# Designing a minibinder against a Brevibacillus CocE/NonD family hydrolase

Target, a CocE/NonD family hydrolase from Brevibacillus (possibly one domain of it): MPFRLTDVLPQWTQPKSAGDGALTLAAPGNEPADAYLFDPLDAAPYLLDLSENENSVPENYREVEKRPDVLVYTSEPLQEDVAIAGEISAVLYAASSARDTDWLVRLSDVDEEGNSIRLSDGIICARYRHSFAEPKLLEPGQIERYEIRMGKIANVFEKGHRIRVCVTSGAENFSFPNPNTGTDLATETETVVARQHIYHDEQHPSHIRLPLLPKNR

Starting binder: MKVELIEEGDDYLLILRTKNVEFSARLPKEDYKDDREELKKILKTMGVGDISDEDLEEIKGDPEEVAKEIFQKILHVIRIYRFQKHGFFRRR

Folding the sequences together gives this model.
Amino acid sequence: MPFRLTDVLPQWTQPKSAGDGALTLAAPGNEPADAYLFDPLDAAPYLLDLSENENSVPENYREVEKRPDVLVYTSEPLQEDVAIAGEISAVLYAASSARDTDWLVRLSDVDEEGNSIRLSDGIICARYRHSFAEPKLLEPGQIERYEIRMGKIANVFEKGHRIRVCVTSGAENFSFPNPNTGTDLATETETVVARQHIYHDEQHPSHIRLPLLPKNR
Amino acid sequence: MKVELIEEGDDYLLILRTKNVEFSARLPKEDYKDDREELKKILKTMGVGDISDEDLEEIKGDPEEVAKEIFQKILHVIRIYRFQKHGFFRRR
């Protein structure tokens, strides 16, 4: 079932950051893109539980989501429990001012207190979007379509919770930030700031695919 | 400078050798089982086979430390490949 990114919900849900949006089942209209600046030297963090005991604490992204370089798309409060089991994936329509960059999509379960608990992520390096054997740099400003695998999960979003998707380009502590230069990744020492655009209009319907389980079965 | 990917039991072994140092890392086959040929292609696209030991010494800094950083960046790209191809695993 594709959940589509869309513009900011009504004024009662005013964004914490520019471009806060919604996650919905409705087809998108003619909506403007959302934008952020990705600075490889100030990348959004990836919250790792580095405990040697493997006693995971749920990663709460509420504070990370306040960053201007993290776009947030959230559903209305669920009217019933929603169960998913299986492969999660995203289709992202995006443009960058850079010749190469990274895209990360995160799925979270938001409780009634506003804690945003990470369920899974997916990442793609733009130059490798088609093939690792023949990387292709971006044309700055050109919209590309990315299919991003996010792994397998099982989760029940409880009634009153919200489903959240985040889009960003940084995952500090998990991955080396893309320098955005488009040069050789192994030897590049310089970086550029990239202006990123995420599209969610009729022609560019960015979405996340959730493997819903039947409610009555 | 030479980068190799060899099979060793249940792992692939990634090796970077220069005239002075050798770095190696283990890549579990269960994470990369059908990906051996793609991993070889990734190594080629990173251009590391075109860096001679003399070229490595001309790069700023200690050549041994530069080689280590290159090795770590190779591992990072391979990690991105794994997650991009297969998504995040829950075994960690």

All structures and binding outcomes here are computed by a predictive model, not measured.

## Helix 3 and the binder's tail

What does H76L+R79E, in the binder's helix 3, do to the starting design?

Result: The candidate ranks worse, and the start remains the working design. Binder H76 and R79 hydrogen-bond to the backbone of target F176 and F174, respectively, and lie against those aromatic residues. The model cannot place the candidate reliably. Leucine has no polar side-chain group and glutamate cannot donate to a backbone carbonyl, so either substitution could weaken the hold on this loop.

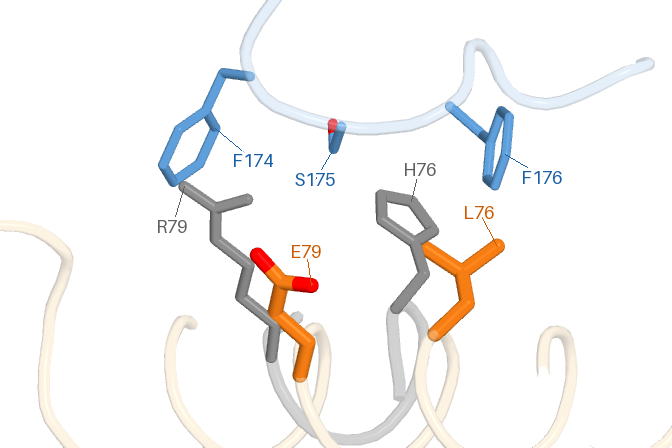
H76L+R79E beside target F174, S175 and F176, with old side chains in gray, new ones in orange and target residues in blue. Dashes in these pictures mark polar contacts in a single prediction; some don't hold up in repeat predictions, and the text doesn't count them.

How does V48T+Q84L fare, changing a binder loop and helix 3?

Result: Predicted affinity is far lower, and both substitutions are dropped. Binder V48 only grazes target A186, whereas Q84 sits against target I124 and F132 and hydrogen-bonds to the backbone of C125 and Y128. No dependable binding mode emerges. The branched leucine may fit this site poorly, though V48T could contribute.

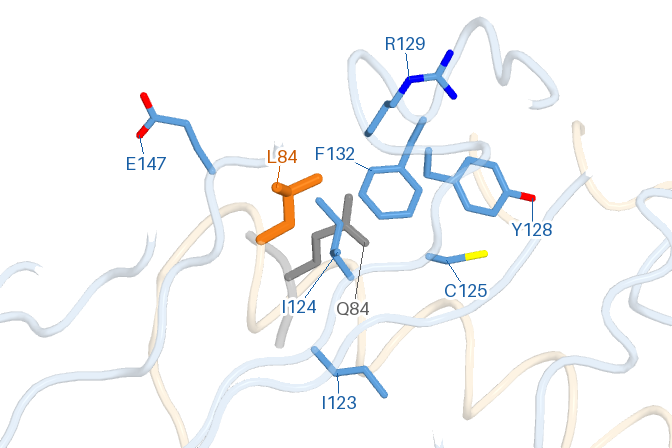
Q84L among target I124, C125, Y128 and F132.

What follows from F88Y+R92Y in the binder's tail?

Result: The ranking is about the same, so the working design stays. At binder position 88, contact moves from target D121 to R118. At 92, a glancing touch on target E54 becomes contact with S56. These exchanges seem to bring no net benefit.

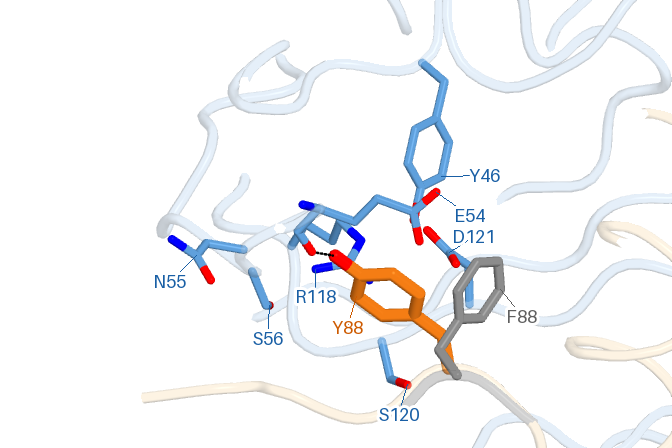
F88Y near target R118, S120 and D121.

## Helix 1 and the ends of helix 3

What happens with E38R+T45V, both in the binder's helix 1?

Result: This candidate ranks far worse and is set aside. Binder E38 brushes target F132 and A133, and T45 rests on A133. With a charge reversed and a hydroxyl removed, the model finds no trustworthy placement. The modest original contacts do not explain so large a drop.

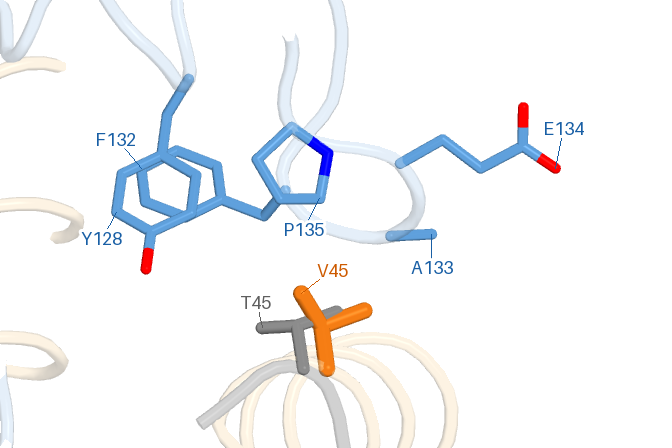
T45V near target Y128, F132, A133 and P135, with the variant laid onto the earlier design's pose.

And M46L+F88S, in helix 1 and the tail?

Result: Predicted affinity is higher, and this becomes the working design. Binder S88 keeps contact with target D121, adds a backbone-to-backbone hydrogen bond with it, and hydrogen-bonds to target R118. A small polar residue plausibly lets the tail approach this charged strand more closely than either aromatic does. Binder L46 gives up methionine's contact with target A186 and only skims Y128 and D184, while binder R79 stops leaning on target F174. The serine is the likelier source of the gain, but it is not tested alone.

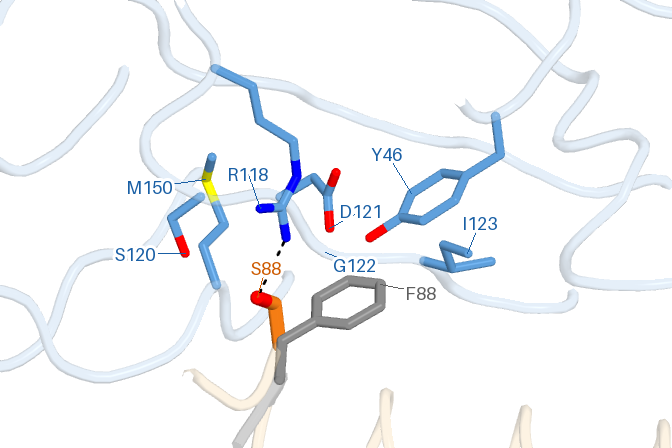
F88S beside target R118, S120 and D121.

How does E38S+F83V, in helices 1 and 3, compare?

Result: It ranks worse and is not kept. Binder E38 has no lasting target contact in the working design, while F83 lies against target F174. The candidate's position on the target is uncertain. Valine may be too short to reach the aromatic ring, although an effect of E38S cannot be excluded.

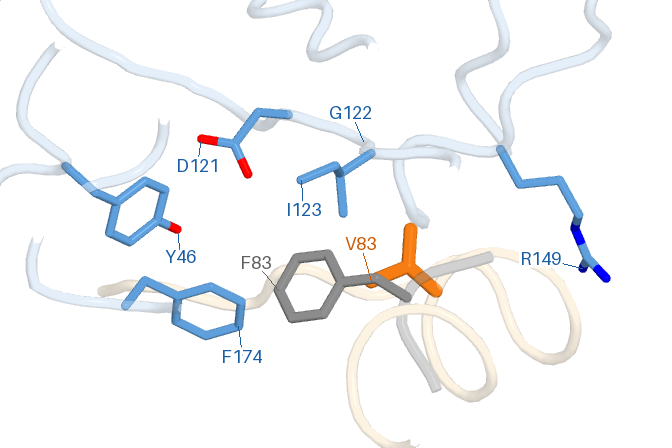
F83V near target I123 and F174.

What about V66R+F83I, both in helix 3?

Result: The candidate ranks better, and both substitutions carry forward. Binder I83 contacts target I123 as well as F174. One carbon larger than valine, isoleucine may be just big enough to span these hydrophobic residues. Binder V66 has no steady partner, whereas the longer R66 reaches lightly to the target loop from A186 to T189. Binder S88 loses its close packing with target D121. Either substitution could account for the improvement.

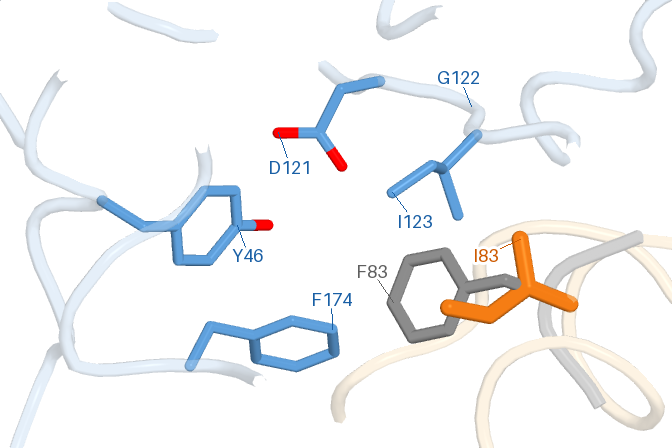
F83I beside target I123 and F174.

Where does Y81L+Q84T, further along helix 3, leave the design?

Result: Predicted affinity falls far below that of the working design, which stays. Binder L81 still meets target F132, as the tyrosine does. Binder T84 also touches F132, but trades glutamine's contact with target I124 and its bonds to the C125 and Y128 backbone for a bond to the I123 backbone. New contacts elsewhere (binder K41 with target A133, I83 with G122, H86 with G151) do not compensate. Threonine is probably too short for the site, and losing the ring at 81 may add to the cost.

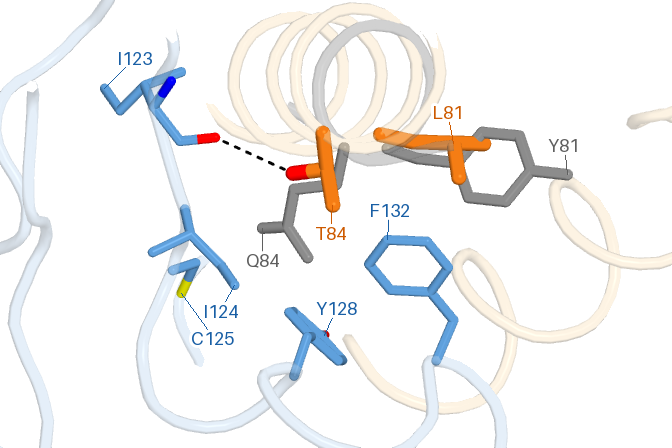
Y81L+Q84T near target I123, I124, C125, Y128 and F132.

## The target's aromatic loops

What comes of K40L+H76N, in the binder's helices 1 and 3?

Result: The pair ranks better and enters the working design. Binder N76 keeps histidine's contact with target F176 and its hydrogen bond to that backbone, which leucine could not supply. It loses the interactions with target S175 in this model. Neither lysine nor leucine at binder position 40 engages the target consistently, so the contacts do not explain the gain.

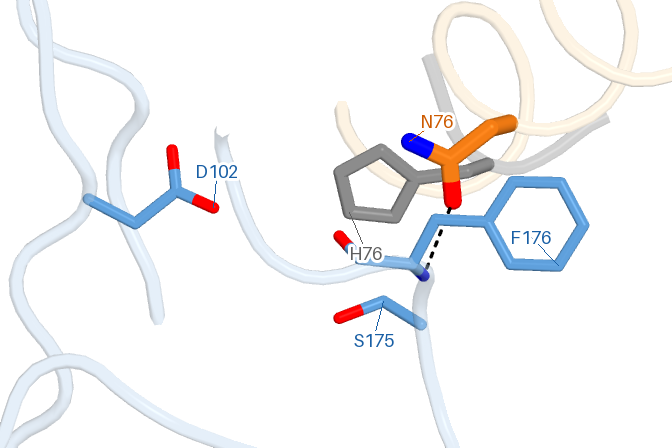
H76N beside target S175 and F176.

How does I42L+Q84M, again in helices 1 and 3, turn out?

Result: Predicted affinity rises, making this the working design. Binder L42 touches target Y128 in addition to F132. Binder M84 gives up glutamine's backbone hydrogen bonds but nestles against target I124, C125, Y128 and F132. Glutamine and methionine are both long and unbranched near the backbone, so shape may be what the leucine and threonine candidates lack.

Helix 1 also engages more fully: binder E38 meets target F132, K41 meets A133, and T45 hydrogen-bonds to Y128. Meanwhile binder I51, R66 and I70 lose their interactions with target A186. This comparison cannot divide the credit between the substitutions.

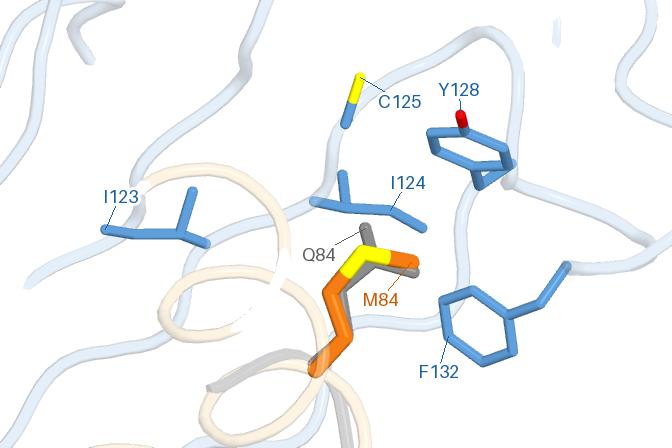
Q84M among target I123, I124, C125, Y128 and F132.

## The rim of the interface

What is the effect of T45V+Q72L, in helices 1 and 3?

Result: The candidate ranks worse and is discarded. Binder V45 still touches target A133 and P135, but loses threonine's hydrogen bond and packing with Y128. Binder L72 lies against target F176 just as glutamine does. Elsewhere, binder L46 gains target L185 and binder I51 and R66 regain A186, while E38 leaves F132, I51 leaves T187 and D50 moves away from D184. Valine matches threonine's shape, which points to the missing hydroxyl as the likely cost.

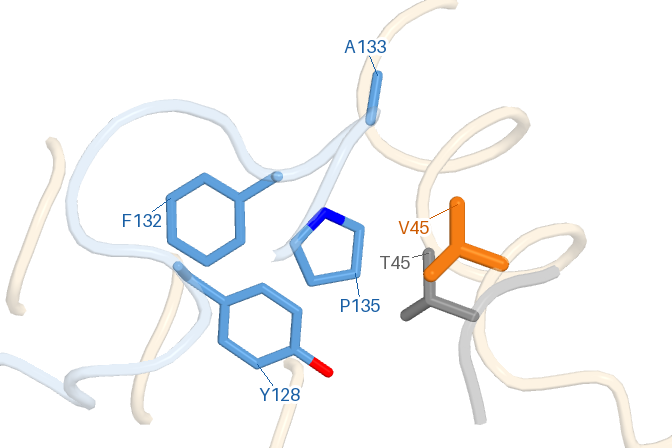
T45V near target Y128, A133 and P135.

And T45V+D50E, pairing helix 1 with the loop after it?

Result: Predicted affinity is lower, so the working design is unchanged. Binder V45 again loses target Y128. Binder D50 sits near the like-charged target D184, and E50 has no persistent contact, but any relief from repulsion is insufficient. Binder V77 gains target Y128 and I51 loses T187. T45V is common to both of these setbacks, strengthening the case for the hydroxyl.

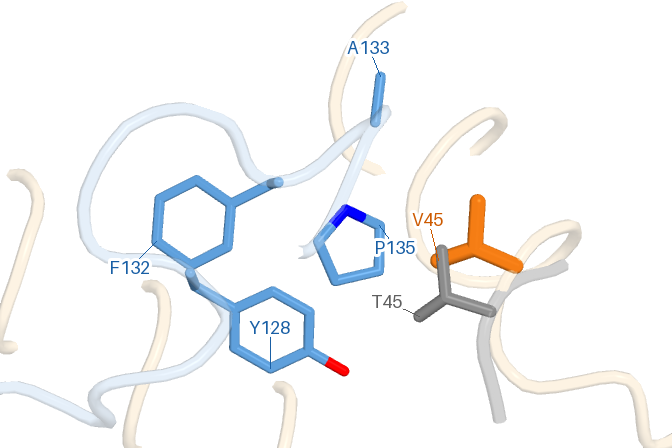
T45V beside target Y128, F132, A133 and P135.

How does M84Q+H86Y, at the end of helix 3, fare?

Result: It ranks about level and is not adopted. Binder Q84 recovers its bonds to the backbone of target C125 and Y128 in place of methionine's broader packing. Binder position 86 stays marginal, grazing target R149 instead of G151. Glutamine and methionine appear comparable here, hinting that I42L matters to the earlier gain.

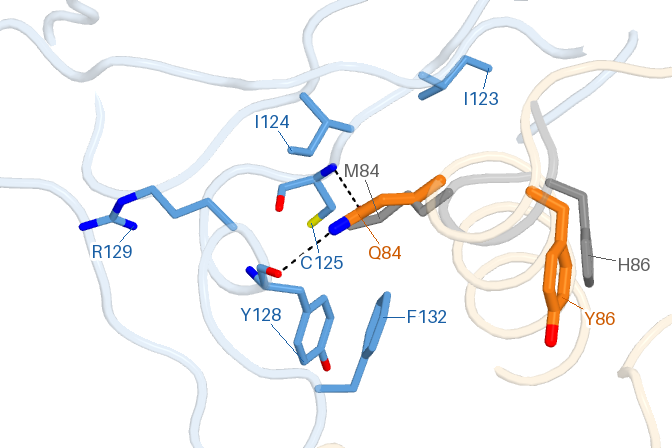
M84Q+H86Y, with target I124, C125, Y128 and F132.

What does K60S+Q72L do, in a binder loop and helix 3?

Result: Predicted affinity is essentially unchanged, and the working design stays. Binder position 60 has no stable target contact with either residue, and L72 preserves the contact with target F176. This tolerance of Q72L further implicates T45V in their joint decline.

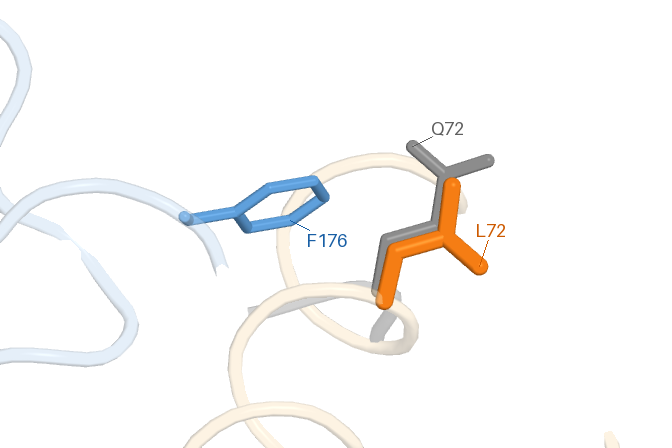
Q72L beside target F176.

What about D50E+M84Q, in the loop after helix 1 and in helix 3?

Result: The two designs rank about equally, so neither substitution is kept. Binder E50 avoids target D184, and Q84 again bonds to the backbone of target C125 and Y128. Binder S88 loses its backbone bond and packing with target D121. Unless these effects cancel, the nearby like charges seem to cost little.

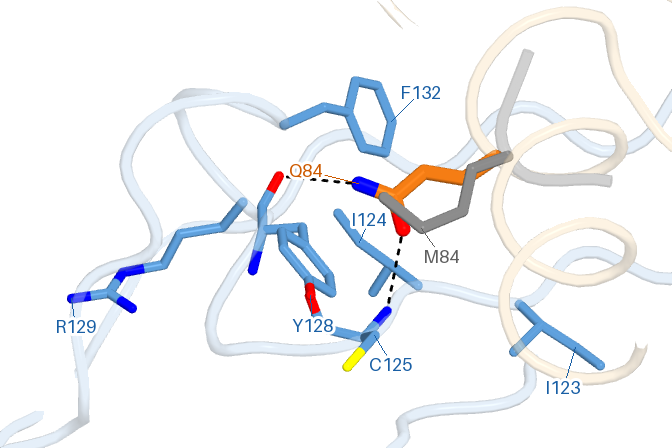
M84Q among target I124, C125, Y128 and F132.

## The whole interface

The best design carries K40L+I42L+M46L+V66R+H76N+F83I+Q84M+F88S. It ranks far better than the start, and its predicted interface is confident.

Final sequence: MKVELIEEGDDYLLILRTKNVEFSARLPKEDYKDDREELLKLLKTLGVGDISDEDLEEIKGDPEERAKEIFQKILNVIRIYRIMKHGSFRRR

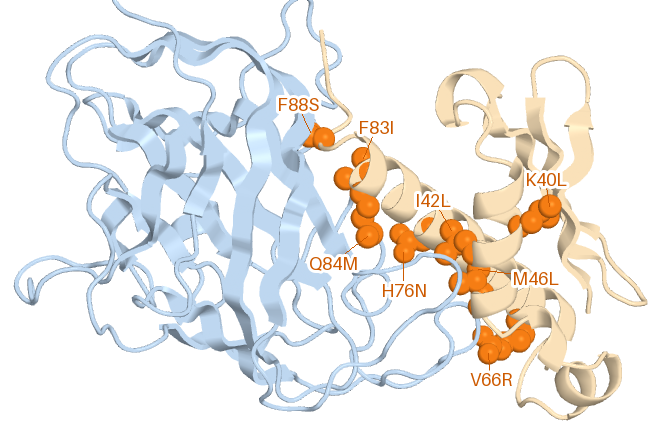
The final complex, with the target in pale blue, the binder in pale orange and side chains that differ from the start as orange spheres.

The predictions favor a binder that covers target Y128 and F132 from both helix 1 and helix 3. That means leucine at binder position 42, a threonine at 45 that can hydrogen-bond to Y128, and a long methionine or glutamine at 84, with Y81 retained against F132.

At the target's F174 to F176 loop, they favor hydrogen-bond donors that reach the backbone, as binder N76 and R79 do. Beside these, binder I80 and I83 supply hydrophobic contact with target I123, and I83 also meets F174. Binder R66 and K73 reach the backbone of target T187 and E188, while a small polar residue at binder position 88 suits target R118 and D121.

The predictions argue most consistently against valine at binder position 45. They also disfavor leucine or threonine at 84, and H76L, R79E, E38R, E38S, V48T, Y81L and F83V appear only in lower-ranked candidates, although each is tested with a partner that may share the blame.